Designing a minibinder against a peptidase S59 domain

A cysteine lies in a loop at one end of this binding site, near a helix rich in lysine and the edge of a β-sheet. The target is a peptidase S59 domain-containing protein from flowering plants (Mesangiospermae), and the binder has 64 residues. All structures and binding effects described here come from computation, and none is an experimental result.

Target sequence: MPKLPHGDYFIEPSIEELAAKERAEPGYCSQVRDFVVGRRGYGSIKFLGETDVRGLDLESIVEFNNREVIVYKDDSKKPLLGEGLNKAAEVTLLNIKCMNKKTGEQYVEGPRVNKYKEMLVKKAEEQGAEFVSFDAAKGEWKFRVKHFSAYGLW

Starting binder: LPPLFSLGRGNSEEYKRFLEEAKREFEKALRENPGDPELRKELEKKYELAKSMLRTYEMFKEFN

In the starting design, a short binder strand (Leu4 to Leu7) pairs with the target's backbone at Arg67 and Val69. The binder's second helix runs along the target helix bearing Lys115, Met119 and Glu126, and ends near that cysteine, Cys98. Each mutant makes one substitution in the incumbent, the best design so far, and is compared with it.

1. Binder Pro3 to Ala leaves predicted affinity about the same. Both residues rest against target Phe148, and alanine adds a backbone hydrogen bond to target Val71, something proline's nitrogen cannot donate. The added bond brings no evident benefit, and the starting design remains the incumbent.

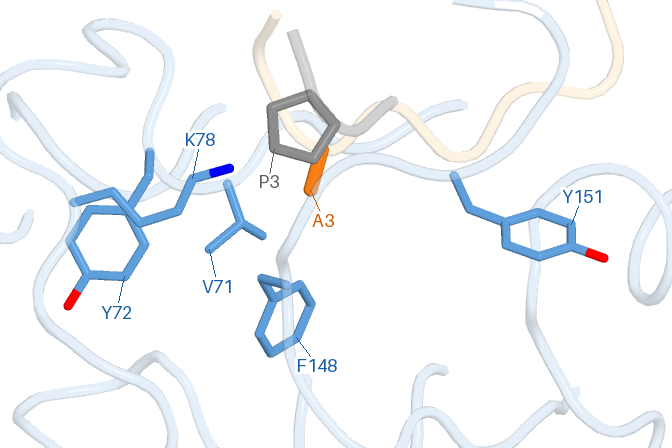
Pro3 to Ala near target Val71 and Phe148, with the old side chain gray, the new one orange and target residues blue. Dashes in these pictures mark polar contacts in a single prediction; some don't hold up in repeat predictions, and the text doesn't count them.

2. Binder Met53 to Ala is predicted to be tolerated. The shorter side chain still touches target Glu126 but no longer reaches Leu153. Glu126 exchanges its hydrogen bond with binder Thr56 for one with binder Tyr15, while binder Leu7 meets target Met119. The gains may offset the losses; Met53 stays.

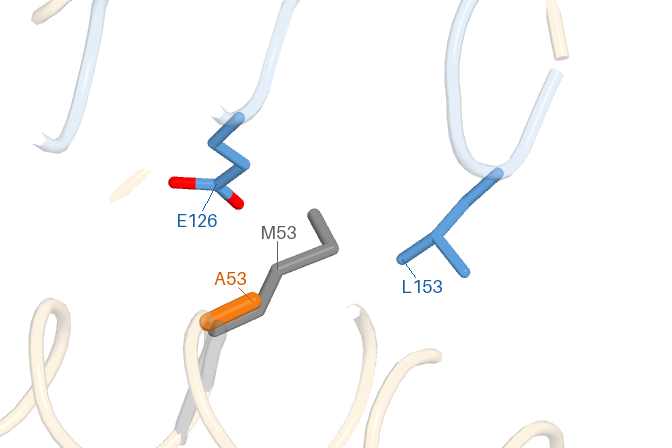
Met53 to Ala beside target Glu126 and Leu153.

3. Binder Pro2 to Ala scores level with the incumbent in silico. Proline only grazes target Ile70 and Lys73, whereas alanine settles against Lys73 and binder Pro3 gains contact with target Ser149. These peripheral adjustments seem to matter little, and the substitution is set aside.

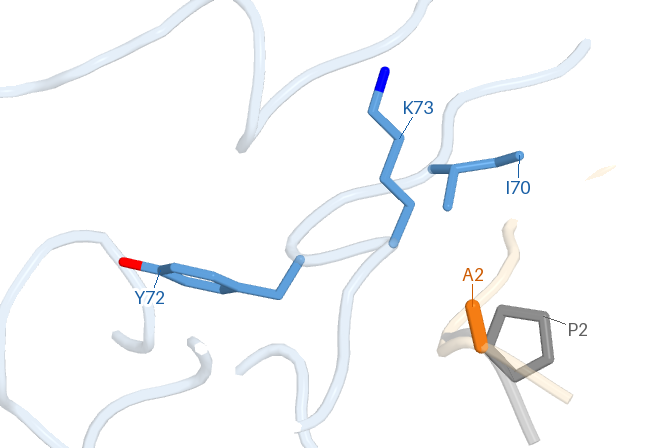
Pro2 to Ala with target Ile70 and Lys73.

4. Binder Leu49 to Met makes no appreciable difference to predicted binding. Methionine keeps leucine's contacts with target Gly152 and Leu153 but leaves Glu126, and binder Lys46 and Ala50 lose their hold on Leu153. As with the previous helix substitution, loosening contact with the target's tail appears to cost little. Leu49 is retained.

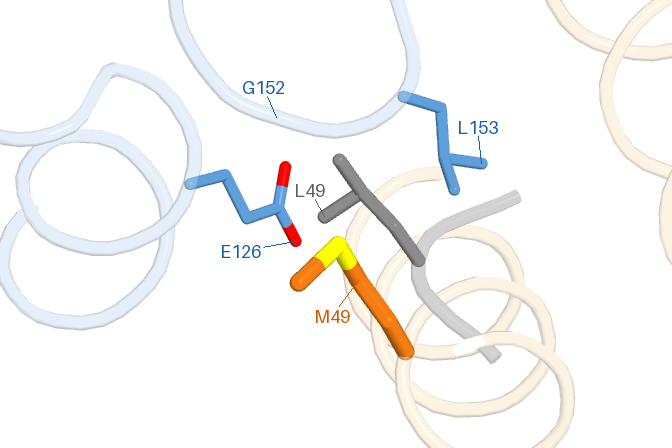
Leu49 to Met among target Glu126, Gly152 and Leu153.

5. Binder Arg40 to Val outperforms the incumbent in silico by a wide margin. Neither residue, in the second helix, makes steady contact with the target. Elsewhere binder Leu7 gains target Met119, while binder Ser6, Lys46 and Leu49 lose interactions with target Glu68, Leu153 and Gly152, respectively. These contacts do not explain the gain, which may arise indirectly through the binder's own fold. The Val40 mutant becomes the incumbent.

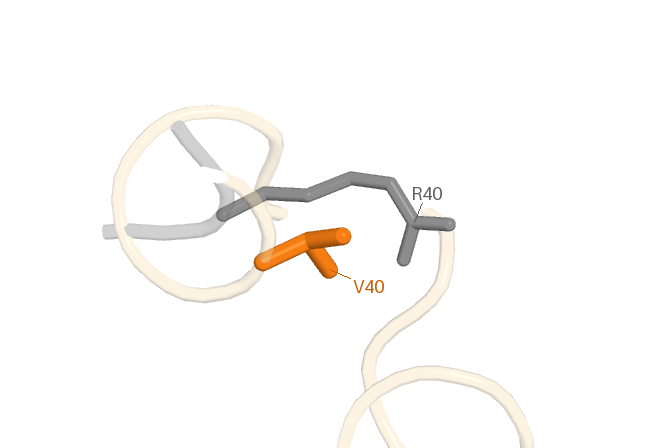
Arg40 to Val, with no target residue close enough to be drawn.

6. Binder Leu4 to Ile is predicted to bind about as tightly as the incumbent. Leucine lies against target Ile70; isoleucine touches both Ile70 and Glu68, and binder Met59 picks up target Lys115. Although β-branched residues generally suit strands, either hydrophobic shape seems adequate here, so Leu4 stays.

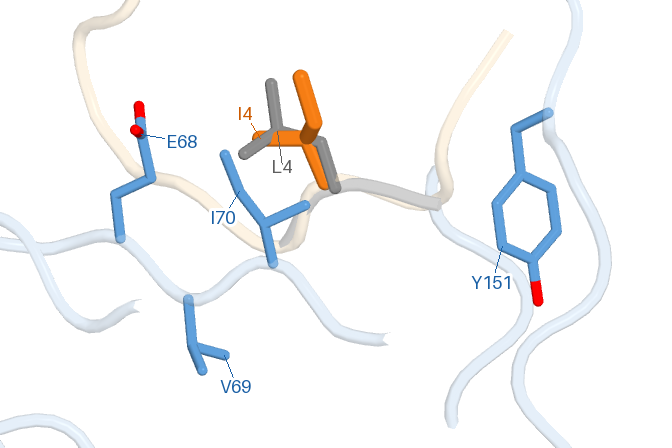
Leu4 to Ile against target Glu68 and Ile70.

7. Binder Asn64 to His increases predicted affinity. At the binder's C-terminus, asparagine merely brushes target Arg67, Lys97, Met99, Lys101 and Tyr116. Histidine forms a hydrogen bond to Tyr116, while binder Phe60 loses contact with target Met119. The end of the chain may simply sit better without asparagine, and this comparison cannot show that the new bond is responsible. His64 is carried forward.

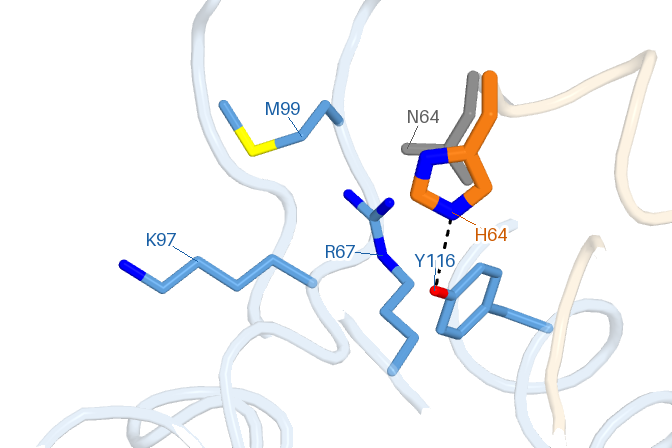
Asn64 to His near target Lys97, Met99 and Tyr116.

8. Binder Met59 to Val is predicted to be advantageous. Both side chains lie against target Lys115 and Met119, so the change is in the surroundings. Binder Thr56 now reaches Met119 and binder His64 bonds to the backbone of target Lys97, although binder Phe63 leaves Lys115 and binder Arg55 comes close to its like charge. A compact nonpolar residue may let the two helices nest better. This mutant, carrying Val40, Val59 and His64, is the new incumbent.

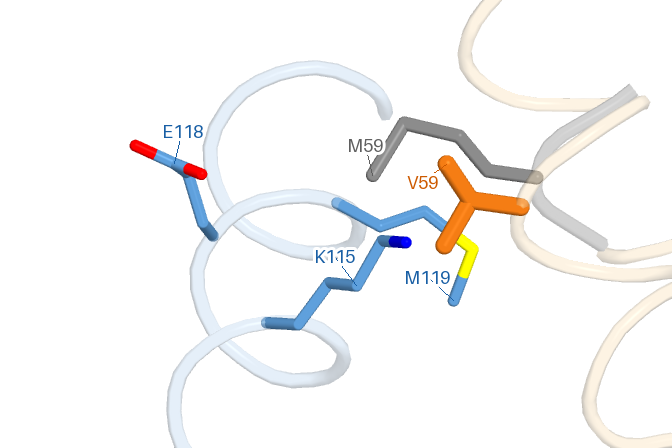
Met59 to Val facing target Lys115 and Met119.

9. Binder Ser6 to His has a neutral predicted effect. Either residue touches target Glu68 and hydrogen-bonds to target Gln127 through its backbone, which may explain why the side chain matters little. Binder Phe5 gains target Tyr151, and a backbone bond that the incumbent now makes between binder Pro3 and target Val71 disappears. Ser6 is kept.

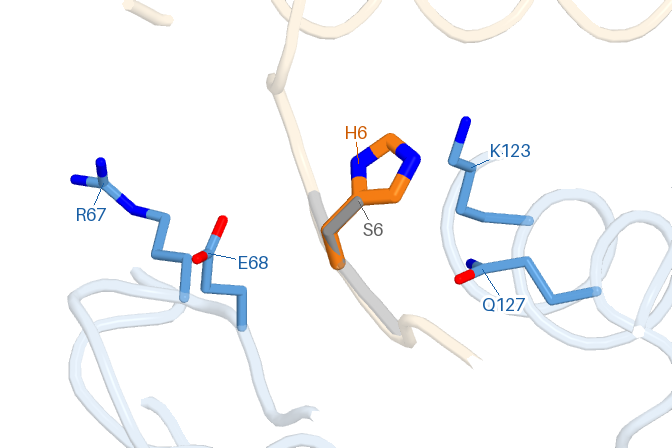
Ser6 to His near target Glu68 and Gln127.

10. Binder Phe63 to Asp is predicted to be severely damaging. In the incumbent, the phenyl ring nestles among target Cys98, Arg112 and Tyr116. The mutant cannot be placed on the target with confidence, so its contacts are unknown. A short, charged side chain probably fails to replace the ring's broad nonpolar surface, and Phe63 stays.

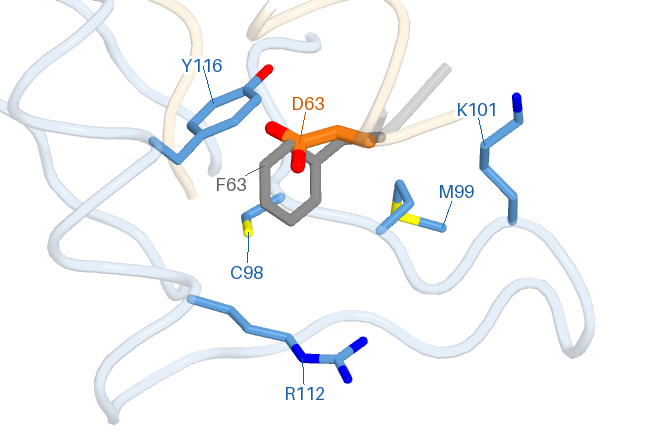
Phe63 to Asp, laid onto the incumbent's pose, with target Cys98, Arg112 and Tyr116.

11. Binder Phe63 to Glu scores far below the incumbent in silico. Again no reliable binding arrangement emerges. Glutamate is longer than aspartate and could in principle pair with target Arg112, but neither reach nor complementary charge appears to make up for the ring's contacts with Cys98 and Tyr116. The mutant is discarded.

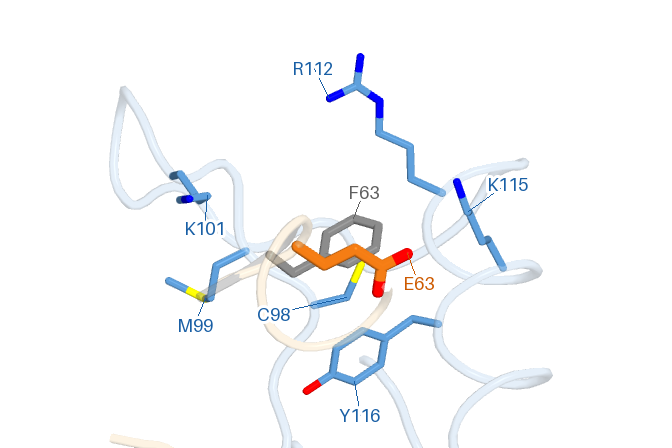
Phe63 to Glu, overlaid on the incumbent's pose, with target Cys98, Arg112 and Tyr116.

12. Binder Thr56 to Tyr decreases predicted affinity. Threonine fits against target Met119, Lys122 and Glu126 and hydrogen-bonds to Lys123 and Glu126. Tyrosine touches Met119 and Lys123 but makes neither bond. Binder Ser52 and Met53 also lose interactions with Glu126, and the Pro3 bond to target Val71 goes. The ring is probably too bulky for this close approach between helices, so Thr56 remains.

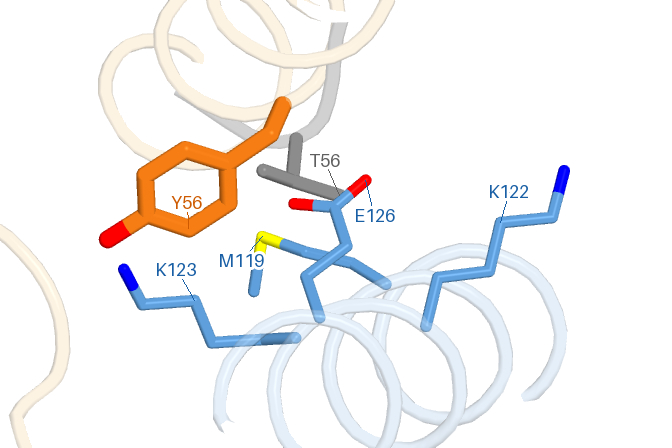
Thr56 to Tyr among target Met119, Lys122, Lys123 and Glu126.

13. Binder Leu1 to Val neither raises nor lowers predicted affinity appreciably. Leucine only skims target Tyr151, and valine is just as loosely associated with Tyr151 and Trp154. With so little contact at the N-terminus, there is probably little to lose. The incumbent is unchanged.

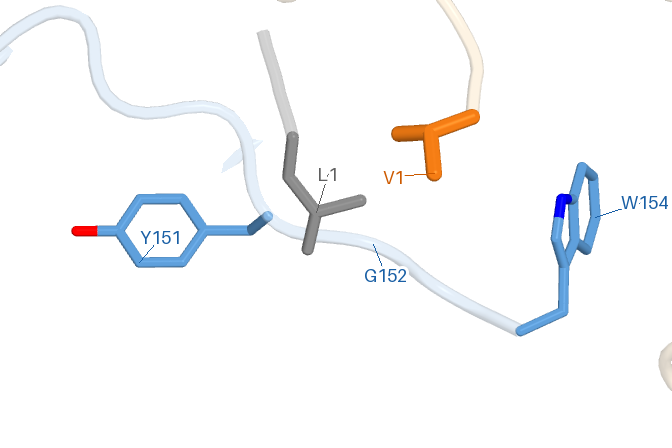
Leu1 to Val near target Tyr151 and Trp154, with the old binder laid onto the new pose.

14. Binder Val59 to Glu is predicted to bind much more weakly. Glutamate keeps contact with target Met119 but loses Lys115, despite their opposite charges. Farther away, binder Leu4 leaves target Glu68 and Ile70 and the Pro3 bond to Val71 breaks, although binder Ser6 gains a bond to Glu68. A carboxylate against methionine is likely a poor match, one that nonpolar Met59 and Val59 both avoid. Valine stays.

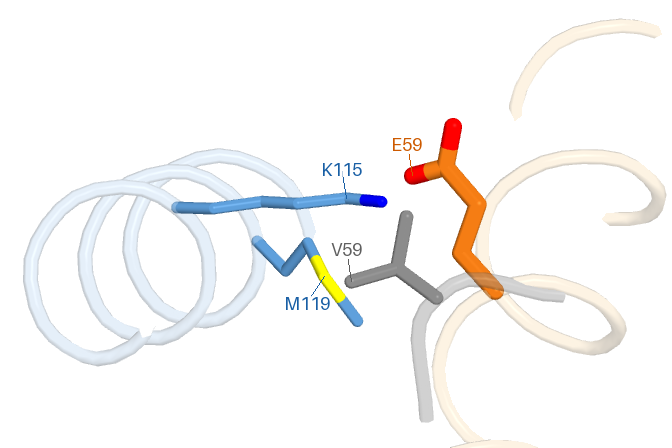
Val59 to Glu beside target Lys115 and Met119.

15. Binder Leu1 to Met performs on a par with the incumbent in silico. Where leucine hardly meets target Tyr151, methionine lies against target Trp154, which binder Met53 now touches too. Extra contact with the target's last residue apparently adds little, and Leu1 is retained.

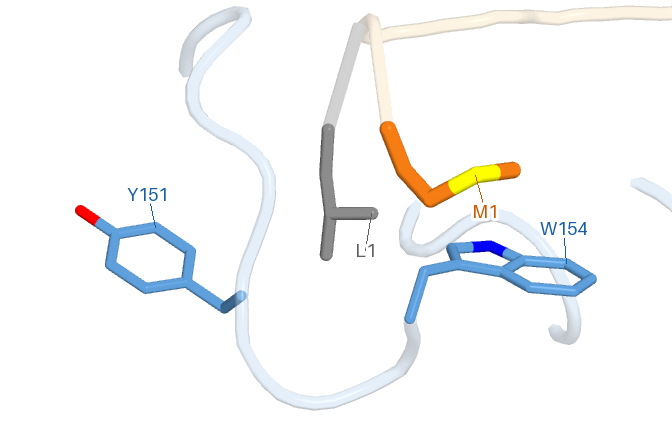
Leu1 to Met with target Tyr151 and Trp154.

16. Binder His64 to Ser is predicted to be tolerated. Serine gives up histidine's hydrogen bonds to target Tyr116 and the Lys97 backbone, and only brushes Met99 and Lys101; the Pro3 bond to Val71 also goes. However, binder Phe63 gains target Tyr107 and a backbone bond to Met99, and binder Phe60 meets target Arg67. Histidine's bonds thus look replaceable, perhaps because the chain end can settle in another way. His64 stays.

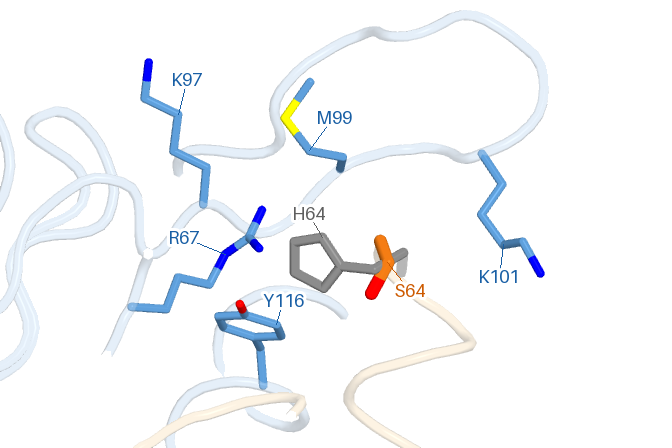
His64 to Ser near target Lys97, Met99, Lys101 and Tyr116.

17. Binder Phe63 to Ser underperforms badly in silico. As with the acidic substitutions, the model finds no dependable placement for the binder. Serine is uncharged, so the likely common cause is removal of the large nonpolar ring from target Cys98, Arg112 and Tyr116. Phe63 is kept.

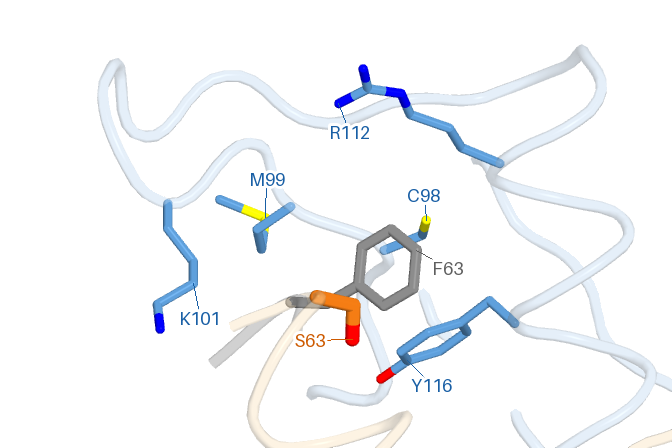
Phe63 to Ser, superimposed on the incumbent's pose, with target Cys98, Arg112 and Tyr116.

The best design overall combines Arg40 to Val, Met59 to Val and Asn64 to His. It far outperforms the starting design in silico, and its interface is predicted with confidence.

Final binder: LPPLFSLGRGNSEEYKRFLEEAKREFEKALRENPGDPELVKELEKKYELAKSMLRTYEVFKEFH

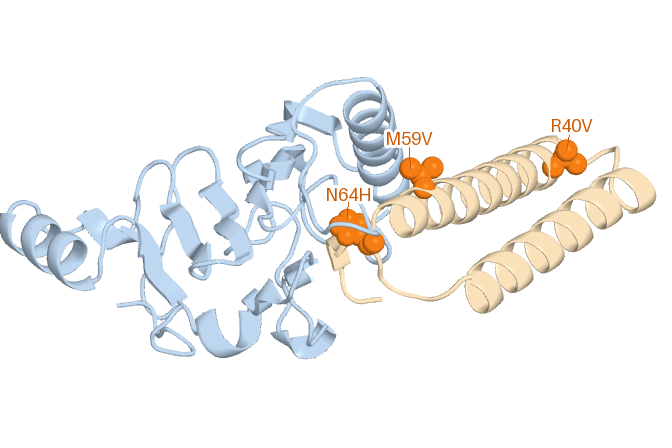
The final complex, with the target pale blue, the binder pale orange and side chains that differ from the start as orange spheres.

The predictions favor a binder that joins the target's sheet while fitting closely along its helix. On the strand, binder Phe5 and Leu7 pair with the backbone of target Val69 and Arg67. Phe5 rests against target Phe143, Val145 and Phe148, and Leu7 against Ile96, Met119 and Leu120. Binder Arg9 and Glu62 form salt bridges with target Glu68 and Lys115, respectively. These four binder positions are untested, so their importance is inferred from structure alone.

Among the tested binder positions, the predictions favor phenylalanine at 63 against target Cys98, Arg112 and Tyr116, a compact nonpolar residue at 59 against Lys115 and Met119, and a small hydrogen-bonding residue at 56 near Lys123 and Glu126. Histidine or serine suits position 64, and valine is preferred to arginine at 40, away from the interface. Positions 1 to 4, 6, 49 and 53 accept the substitutions tried without predicted gain. The things to avoid are a small polar or acidic residue at 63, a bulky ring at 56 and an acid at 59, however inviting the target's nearby positive charges look.